# Antibody Fv variants against Sigma 54 modulation protein / S30EA ribosomal protein

The target was the Sigma 54 modulation protein / S30EA ribosomal protein from Nitrobacteraceae.

Target sequence: MQIAPEITFEGSESSDAARSQILSEIERLETHHHRITGCRVKVIAPSHKHRHGVGFQVHIWLTMPPHENIVVNQSGTNDVRHEHAQVAIKDAFAALRRQVDSLAA

Starting Fv, numbered sequentially along each chain: VH: QVQLVQSGAEVKKPGASVKVSCKASGYTFTIGNINWMRQAPGQGLEWMGWITPKDGETTYADKFQGRVTFTLDTSISTAYMELSRLRSDDTAVYYCARDNGIGNNVGFDKWGQGTLVTVSS VL: DVVMTQSPLSLPVTLGQPASISCRSSQSLDDDFFGSFLHWYLQKPGQSPQLLIYLASNRQWGVPDRFSGSGSGTDFTLKISRVEAEDVGVYYCMQSRQAPYTFGQGTKLEIK

The two are predicted to dock like this:
């Protein structure tokens, strides 16, 4: 992995499994996009105090010159599958990959 | 290249409805929201709301709630804005614009050319 | 609603000189991950708005480096280091921190 990504968790302790999944997704992006210079990821756990069944949110900030930044601001509220962190993470990186691939094409 | 091409100018009478189209090309239509704005002659910009192409969900500014409807035809990568019960103060240029994020807007990086809607008796 | 206030509303500038436009919001636009949900647009005469700066300080692809944005909280600034003839138009700030998204009144930049 060429970059030192920043991975943070809000509303829960960090998860080794989630962290490993995120690192794997970033490594896959780097395989096809050597211009990536930074990646910041934030995983937000649902709050039991405010909502029942609210899913995980995943925010991504990717730095890839010359496009500067590519951003994913994904909410988990409209997809019940996002009650699982792994699905929310997978979907966020799928969206990011579509944007990155669109720029490279 | 990324483009948003809107339908042509319209002249309407008070009480009528107008439907403006916004055809997207050059990118994956489901990537981000389509936002609608308007600009009255000689005035600033006003946000009307968005539609999410992935699932068709809409958010409307309160001012337009009940009078505006956003729809999609994903088979032709086209978004629509329909404004009903038109009044003379609805005379404006109407714009569609995309954002490049899912959910919260992080800037409208492509705009349609605008559609002038004139409401007069 | 978040009120956005621009100053000045009219900005006559001599070619080659710097220009500065201020934008204030009635509430903080800050986010702990994205920075500030504040964006700058230029609407050239007869054209649609075009994005210049997103998230307070990030220059959009294709925007010349003489444009820069700064600020946080409720106070933001767009600077043009050396104004060119093609910079004529109306500049808008916009917040996207919360719906409804709101624009400043616009600043008309003209060559004097």
């Amino acid at each position: 992995m060429q970059i030192a990504p920043e991975i943070t968790f809000e509303g829960s302790e960090s998860s080794d499994a989630a962290r490993s999944q995120i690192l794997s997704e970033i490594e896959r992006l780097e395989t096809h996009h050597h211009r990536i210079t930074g990646c910041r990821v934030k995983v937000i756990a649902p709050s039991h105090k405010h909502r029942h069944g609210v899913g995980f949110q995943v925010h991504i900030w990717l730095t890839m010159p010359p496009h500067e930044n590519i951003v994913v601001n994904q909410s988990g509220t409209n997809d019940v599958r996002h009650e699982h962190a792994q699905v929310a993470i997978k979907d966020a990186f799928a969206a990011l990959r579509r944007q990155v691939d669109s720029l490279a094409a | 290249q990324v483009q948003l091409v809107q339908s042509g100018a319209e002249v309407k009478k008070p009480g009528a409805s107008v439907k403006v189209s916004c055809k997207a090309s050059g990118y994956t239509f489901t990537i981000g929201n389509i936002n609608w704005m308007r600009q009255a002659p000689g005035q600033g910009l006003e946000w009307m709301g968005w539609i999410t192409p992935k699932d068709g969900e809409t958010t409307y500014a309160d001012k337009f709630q009940g009078r505006v409807t956003f729809t999609l035809d994903t088979s032709i990568s086209t978004a629509y804005m329909e404004l009903s019960r038109l009044r003379s103060d609805d005379t404006a240029v109407y714009y569609c614009a995309r954002d490049n994020g899912i959910g919260n807007n992080v800037g409208f990086d492509k705009w349609g050319q605008g559609t002038l809607v004139t409401v007069s008796s | 609603d978040v009120v956005m206030t621009q100053s000045p509303l009219s900005l006559p500038v001599t070619l080659g000189q710097p220009a500065s436009i201020s934008c204030r919001s009635s509430q903080s636009l800050d986010d702990d991950f994205f920075g500030s949900f504040l964006h700058w647009y230029l609407q050239k005469p007869g054209q649609s708005p075009q994005l210049l700066i997103y998230l307070a300080s990030n220059r959009q692809w294709g925007v010349p480096d003489r444009f820069s944005g700064s600020g946080s909280g409720t106070d933001f600034t767009l600077k043009i280091s050396r104004v060119e003839a093609e910079d004529v138009g109306v500049y808008y700030c916009m917040q996207s921190r919360q719906a409804p998204y709101t624009f400043g009144q616009g600043t008309k930049l003209e060559i004097k």

All structures and binding changes were computed rather than measured, and reflect how a structure prediction model rated each variant's interface.

## CDR-H3 and the light-chain contacts

Heavy N104I, in CDR-H3, made predicted binding far weaker. The asparagine had rested against target N73, whereas the isoleucine variant could not be placed reliably on the target. With no dependable contacts to compare, the cause remained unclear, and the starting design stayed the running best.

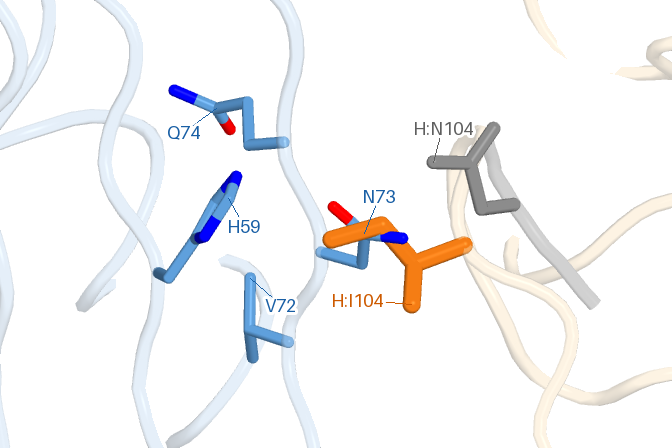
Heavy N104I overlaid on the earlier design's pose near target H59, V72, N73 and Q74, with the old side chain gray, the new one orange and target residues blue. Throughout, dashed lines are the polar contacts of just the one model drawn; a bond that most other predictions lack is treated as absent in the text.

With light F33L, in CDR-L1, the modelled interface deteriorated sharply. The phenylalanine had lain across target strand residues R40–K42 and H59–W61, with its backbone hydrogen-bonded to R40. No trustworthy binding arrangement emerged for the variant. Leucine is also hydrophobic, but may have lacked the size and flat face needed to cover this patch.

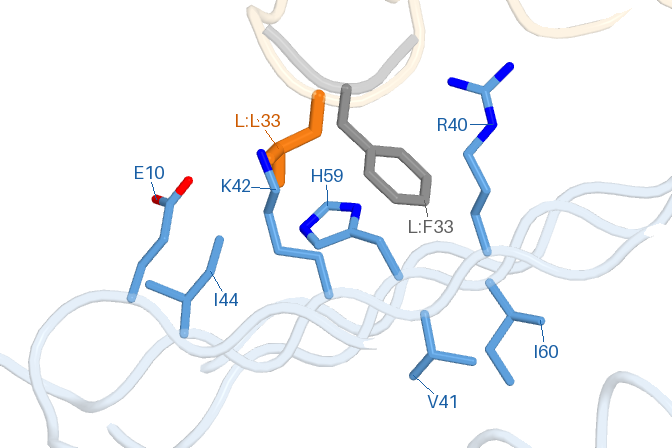
Light F33L with target E10, R40–K42, I44, H59 and I60.

The framework substitution light Y54R gave much weaker predicted binding. The tyrosine had pressed against target N69 and hydrogen-bonded to its backbone. The variant's placement was too uncertain to interpret, although a flexible, charged side chain was plausibly a poor replacement for an aromatic ring. The starting design was again retained.

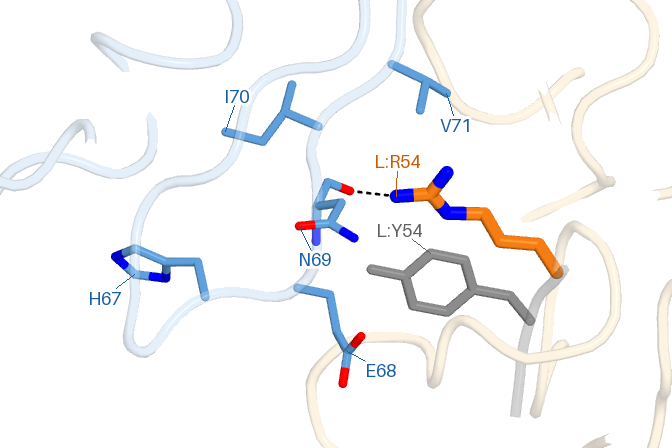
Light Y54R beside target residues H67 to V71.

## Heavy-chain loops H3 and H1

Heavy N100R, in CDR-H3, strengthened predicted binding and became the running best. The asparagine had made no consistent contact with the target. Arginine formed a salt bridge with target E68 and a hydrogen bond to the backbone of N69, suggesting that its length and positive charge let it engage a strand that asparagine could not.

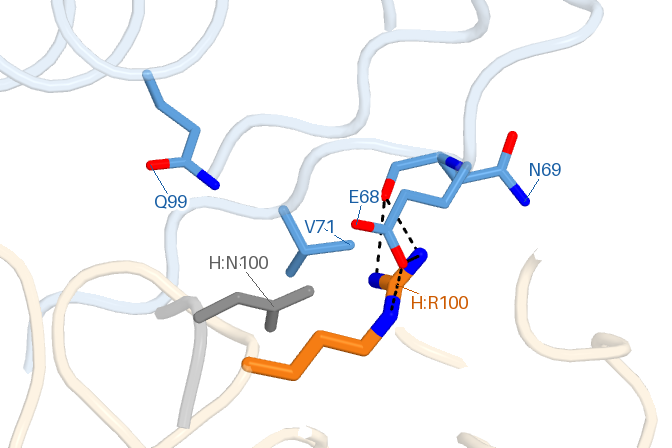
Heavy N100R with target E68, N69, V71 and Q99.

Adding heavy I31D, in CDR-H1, improved the modelled interface, and the substitution was carried forward. Isoleucine had leaned on Q99 of the target helix, whereas aspartate formed a salt bridge with the neighbouring R98. Elsewhere, heavy T28 met target R98, heavy K54 paired with target D79, and light Y54 settled against target N69. Charge complementarity probably helped, though these other contacts may have contributed.

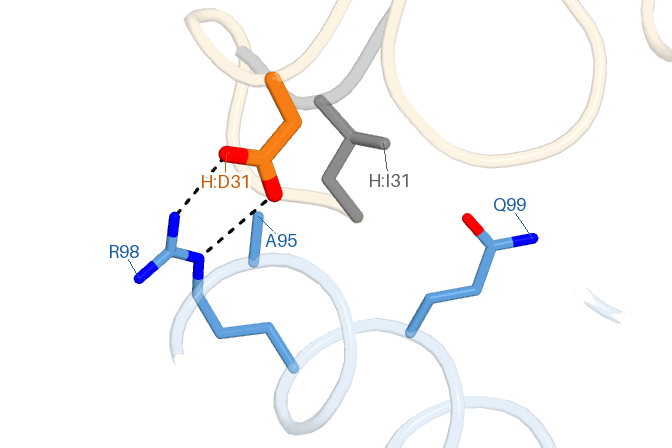
Heavy I31D with target A95, R98 and Q99.

Heavy N104D left predicted binding essentially unchanged and was not kept. In the running best, the asparagine hydrogen-bonded to target N73 through its backbone. Aspartate preserved that bonding and added a hydrogen bond to target S75, while light Y54 lost its packing against target N69. The added polar contact brought no evident net benefit.

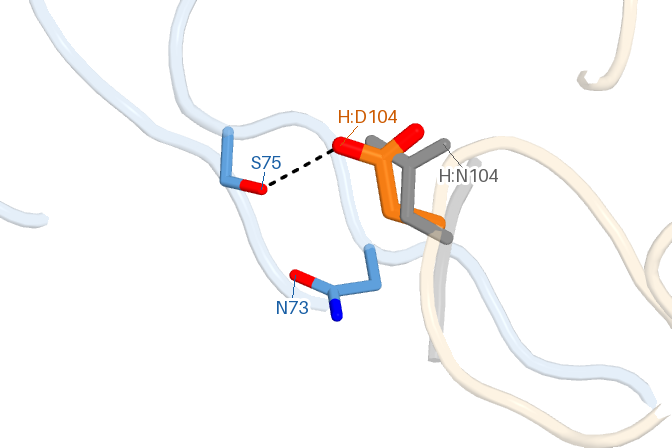
Heavy N104D with target N73 and S75.

When heavy G101R was introduced into CDR-H3, predicted binding weakened, so glycine stayed. Glycine had only grazed target V71 and Q99, while arginine made a salt bridge with E68 and a hydrogen bond to Q99. However, heavy I102 lost its main-chain hydrogen bond with target V71, and light Y54 lost its packing against target N69. Accommodating the large side chain may have disturbed the loop's pairing with the target strand.

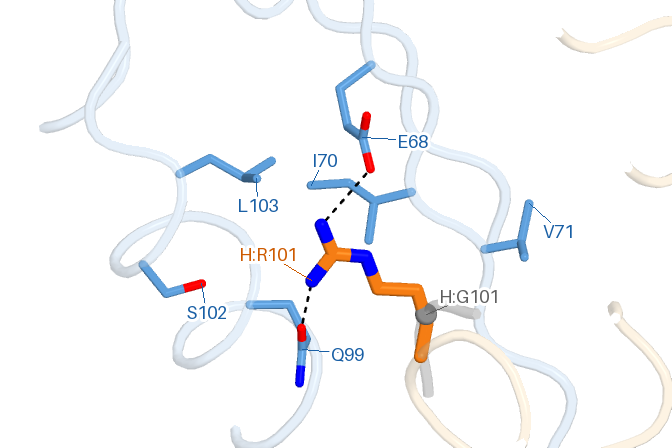
Heavy G101R with target E68, I70, V71, Q99, S102 and L103.

Heavy G32F, in CDR-H1, improved the modelled interface and joined the running best. Glycine had offered no stable contact, but the phenyl ring lay against target Q99. This new surface on the helix apparently outweighed the loss of packing between heavy I102 and target L96, and between light Y54 and target N69.

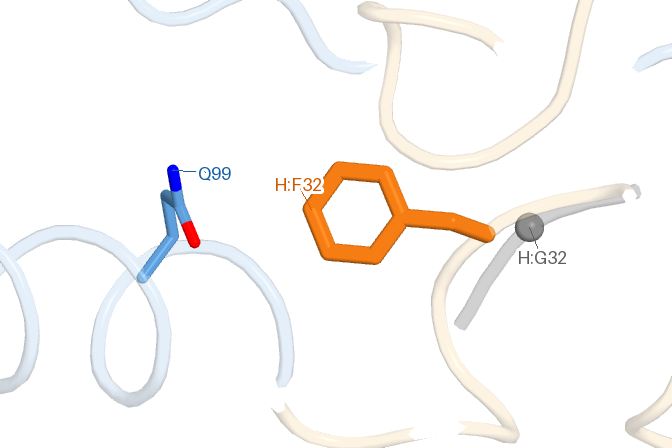
Heavy G32F beside target Q99.

## Light-chain loops at target W61

Light F34M, in CDR-L1, weakened predicted binding and was set aside. Methionine touched the same target residues as phenylalanine: H59, W61, V71 and N73. Heavy E57 gained packing against target N78 and the backbone of light W61 bonded to target E68, while heavy T28 lost contact with target R98. These contacts did not clearly explain the decline, but a rigid ring may have suited the aromatic patch better than a flexible chain.

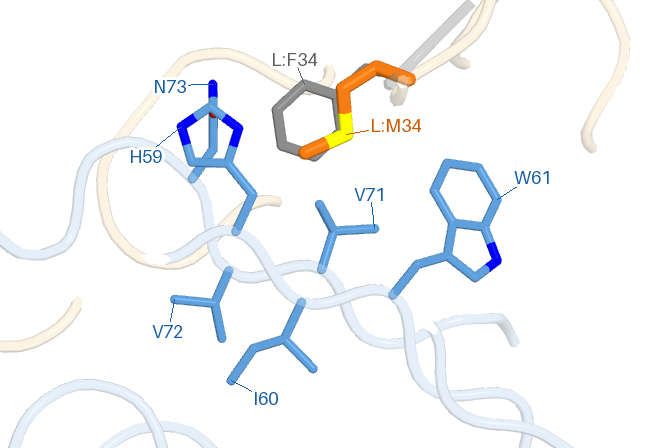
Light F34M with target H59–W61 and V71–N73.

With light N58H, in CDR-L2, the modelled interface was rated about the same, and asparagine was retained. Both side chains sat against target W61. Heavy N104 gained a hydrogen bond to target S75 while heavy R100 lost its salt bridge with target E68, changes that may have offset each other or mattered little.

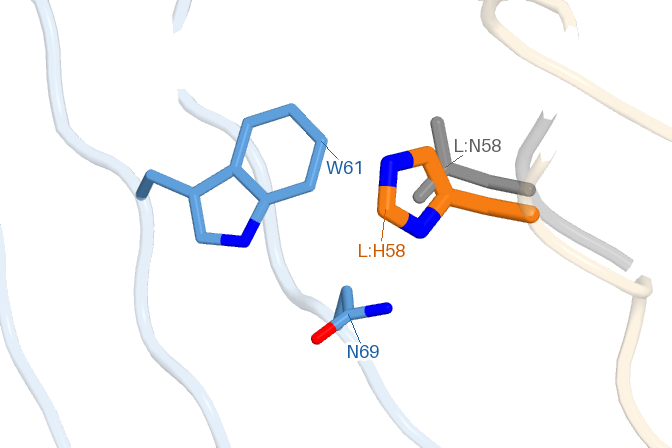
Light N58H with target W61 and N69.

## The heavy chain at target N73 and N78

Heavy N104I, now made alongside heavy N100R, I31D and G32F, strengthened predicted binding and became the running best. The asparagine's backbone hydrogen bonding to target N73 gave way to isoleucine packing against that residue. The backbone of heavy G103 bonded to N73 instead, and heavy I102 gained contact with target Q99. Heavy K54 no longer lay near the like-charged target R81, although heavy T28 lost contact with target R98 and heavy R100 lost its salt bridge with target E68.

The same substitution had been strongly unfavorable in the starting design. The intervening substitutions may have anchored the heavy chain well enough for the loop to adjust around isoleucine.

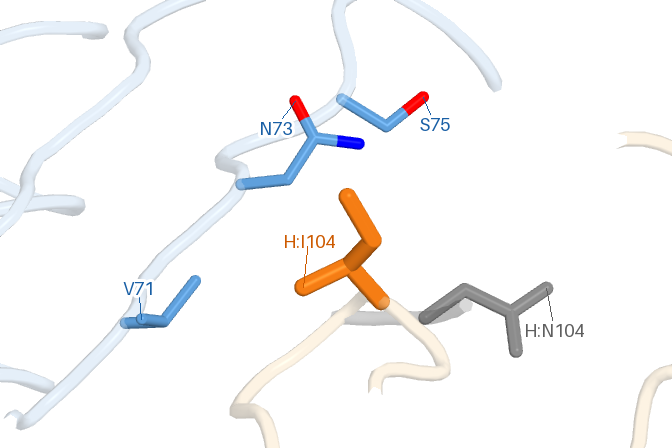
Heavy N104I with target V71, N73 and S75.

Heavy D55N, in CDR-H2, made no appreciable difference to predicted binding and was not adopted. Both residues merely brushed target N78, so the charge at this peripheral position seemed unimportant. Heavy T28 regained contact with target R98 and light N58 hydrogen-bonded to target N69, without a clear benefit.

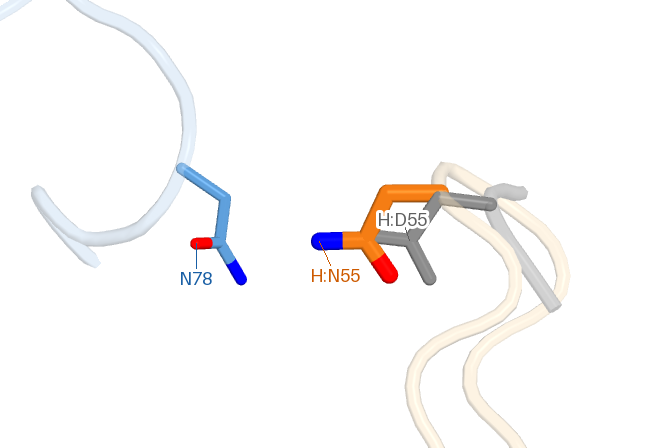
Heavy D55N beside target N78.

## Along the target strand from E68 to N73

Light Y54S caused the modelled interface to deteriorate greatly. Tyrosine had both packed against target N69 and hydrogen-bonded to it, whereas serine made no lasting target contact. New hydrogen bonds from light N58 to target N69, and from light Q60 and the light W61 backbone to target E68, did not compensate. Serine retained a hydroxyl group but presumably lacked the ring's reach and surface, and tyrosine was kept.

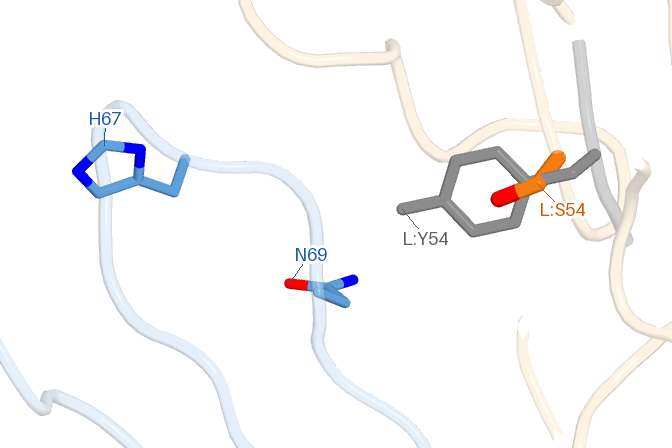
Light Y54S with target H67 and N69.

For light F34W, predicted binding was comparable to that of the running best, which stayed in place. Tryptophan kept the phenylalanine's contacts with target H59, W61 and V71 and extended to I60 and V72, while light W61 met target H67. Taken with the methionine variant, this suggested that aromatic character mattered more here than additional coverage.

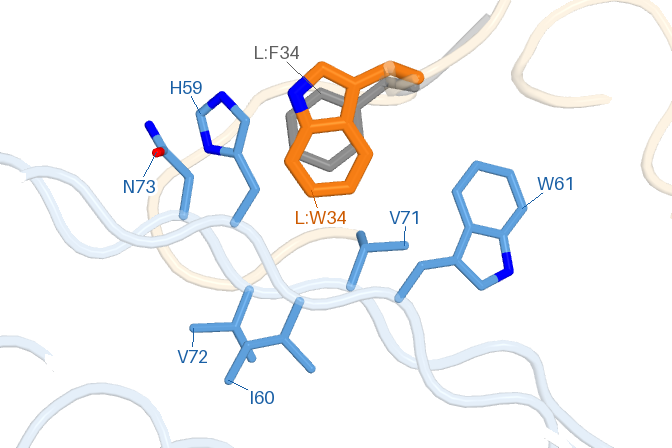
Light F34W with target H59–W61 and V71–N73.

Light Y54W also left predicted binding about level and was not carried forward. Tryptophan gave up the hydrogen bond to target N69 but still lay against it, and reached target W61 and V71 as well. Given the large losses with arginine and serine, the position appeared to need a bulky aromatic side chain more than a hydroxyl group.

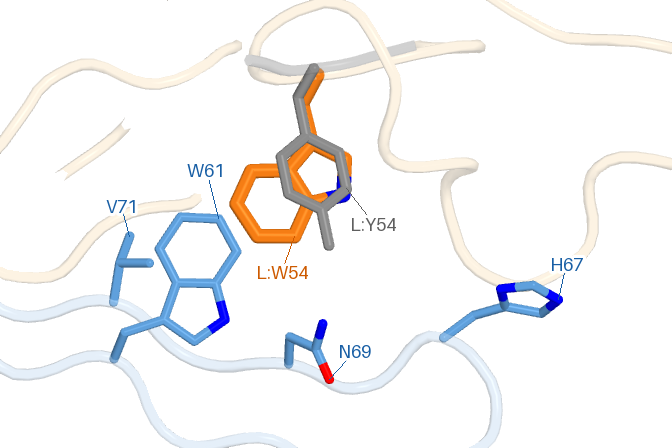
Light Y54W with target W61, H67, N69 and V71.

Heavy I102H, in CDR-H3, made predicted binding far weaker, and isoleucine remained. Histidine preserved the main-chain hydrogen bonds with target V71 and N73 and the packing against V72 and A95, but lost contact with Q99. Heavy D109 came close to the like-charged target E68, although heavy R100 gained packing against E68 and light Y54 bonded to the target N69 backbone. These shifts only partly explained so large a loss. A polar ring may have been costly to bury between the target's valine and alanine.

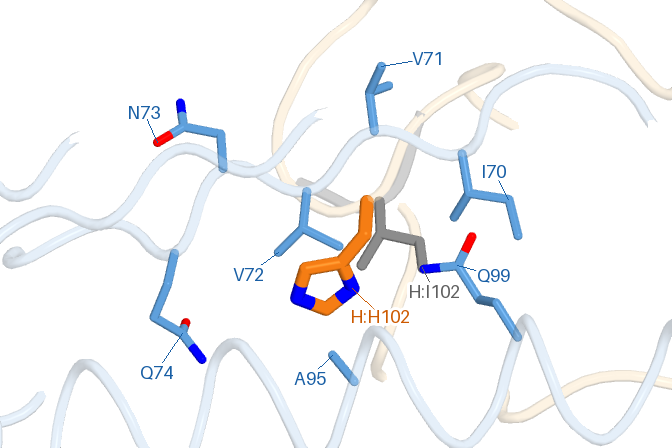
Heavy I102H with target I70–Q74, A95 and Q99.

## The whole interface

The best design overall carried heavy I31D, G32F, N100R and N104I with an unchanged light chain. Its predicted binding was far stronger than that of the starting design, and its interface was modelled with confidence.

Final Fv: VH: QVQLVQSGAEVKKPGASVKVSCKASGYTFTDFNINWMRQAPGQGLEWMGWITPKDGETTYADKFQGRVTFTLDTSISTAYMELSRLRSDDTAVYYCARDRGIGINVGFDKWGQGTLVTVSS VL: DVVMTQSPLSLPVTLGQPASISCRSSQSLDDDFFGSFLHWYLQKPGQSPQLLIYLASNRQWGVPDRFSGSGSGTDFTLKISRVEAEDVGVYYCMQSRQAPYTFGQGTKLEIK

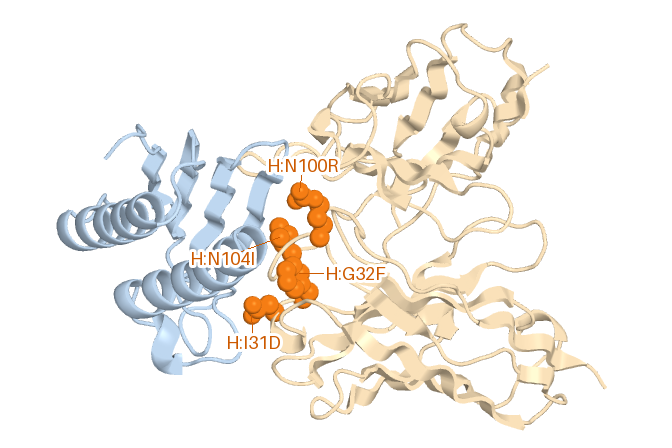
The final complex, with the target pale blue, the binder pale orange and the side chains that differ from the start as orange spheres.

On the light chain, the predictions favored aromatic side chains against the target's strands: phenylalanine at 33 across target R40–K42 and H59–W61, phenylalanine or tryptophan at 34 against H59, W61 and V71, and tyrosine or tryptophan at 54 beside N69.

On the heavy chain, they favored aspartate at 31 opposite target R98 and phenylalanine at 32 against Q99. CDR-H3 fared best with arginine at 100 reaching the target N69 backbone, glycine at 101, and isoleucine at 102, which packed between strand and helix while its backbone paired with target V71 and N73. Isoleucine at 104 was favored against target N73 with the other heavy-chain substitutions present, but not alone.

The predictions argued against replacing the light-chain rings with non-aromatic residues, crowding heavy 101 with arginine, or putting a polar histidine at heavy 102. Extra hydrogen bonds and salt bridges did not improve modelled binding when they came at the expense of aromatic packing or backbone pairing.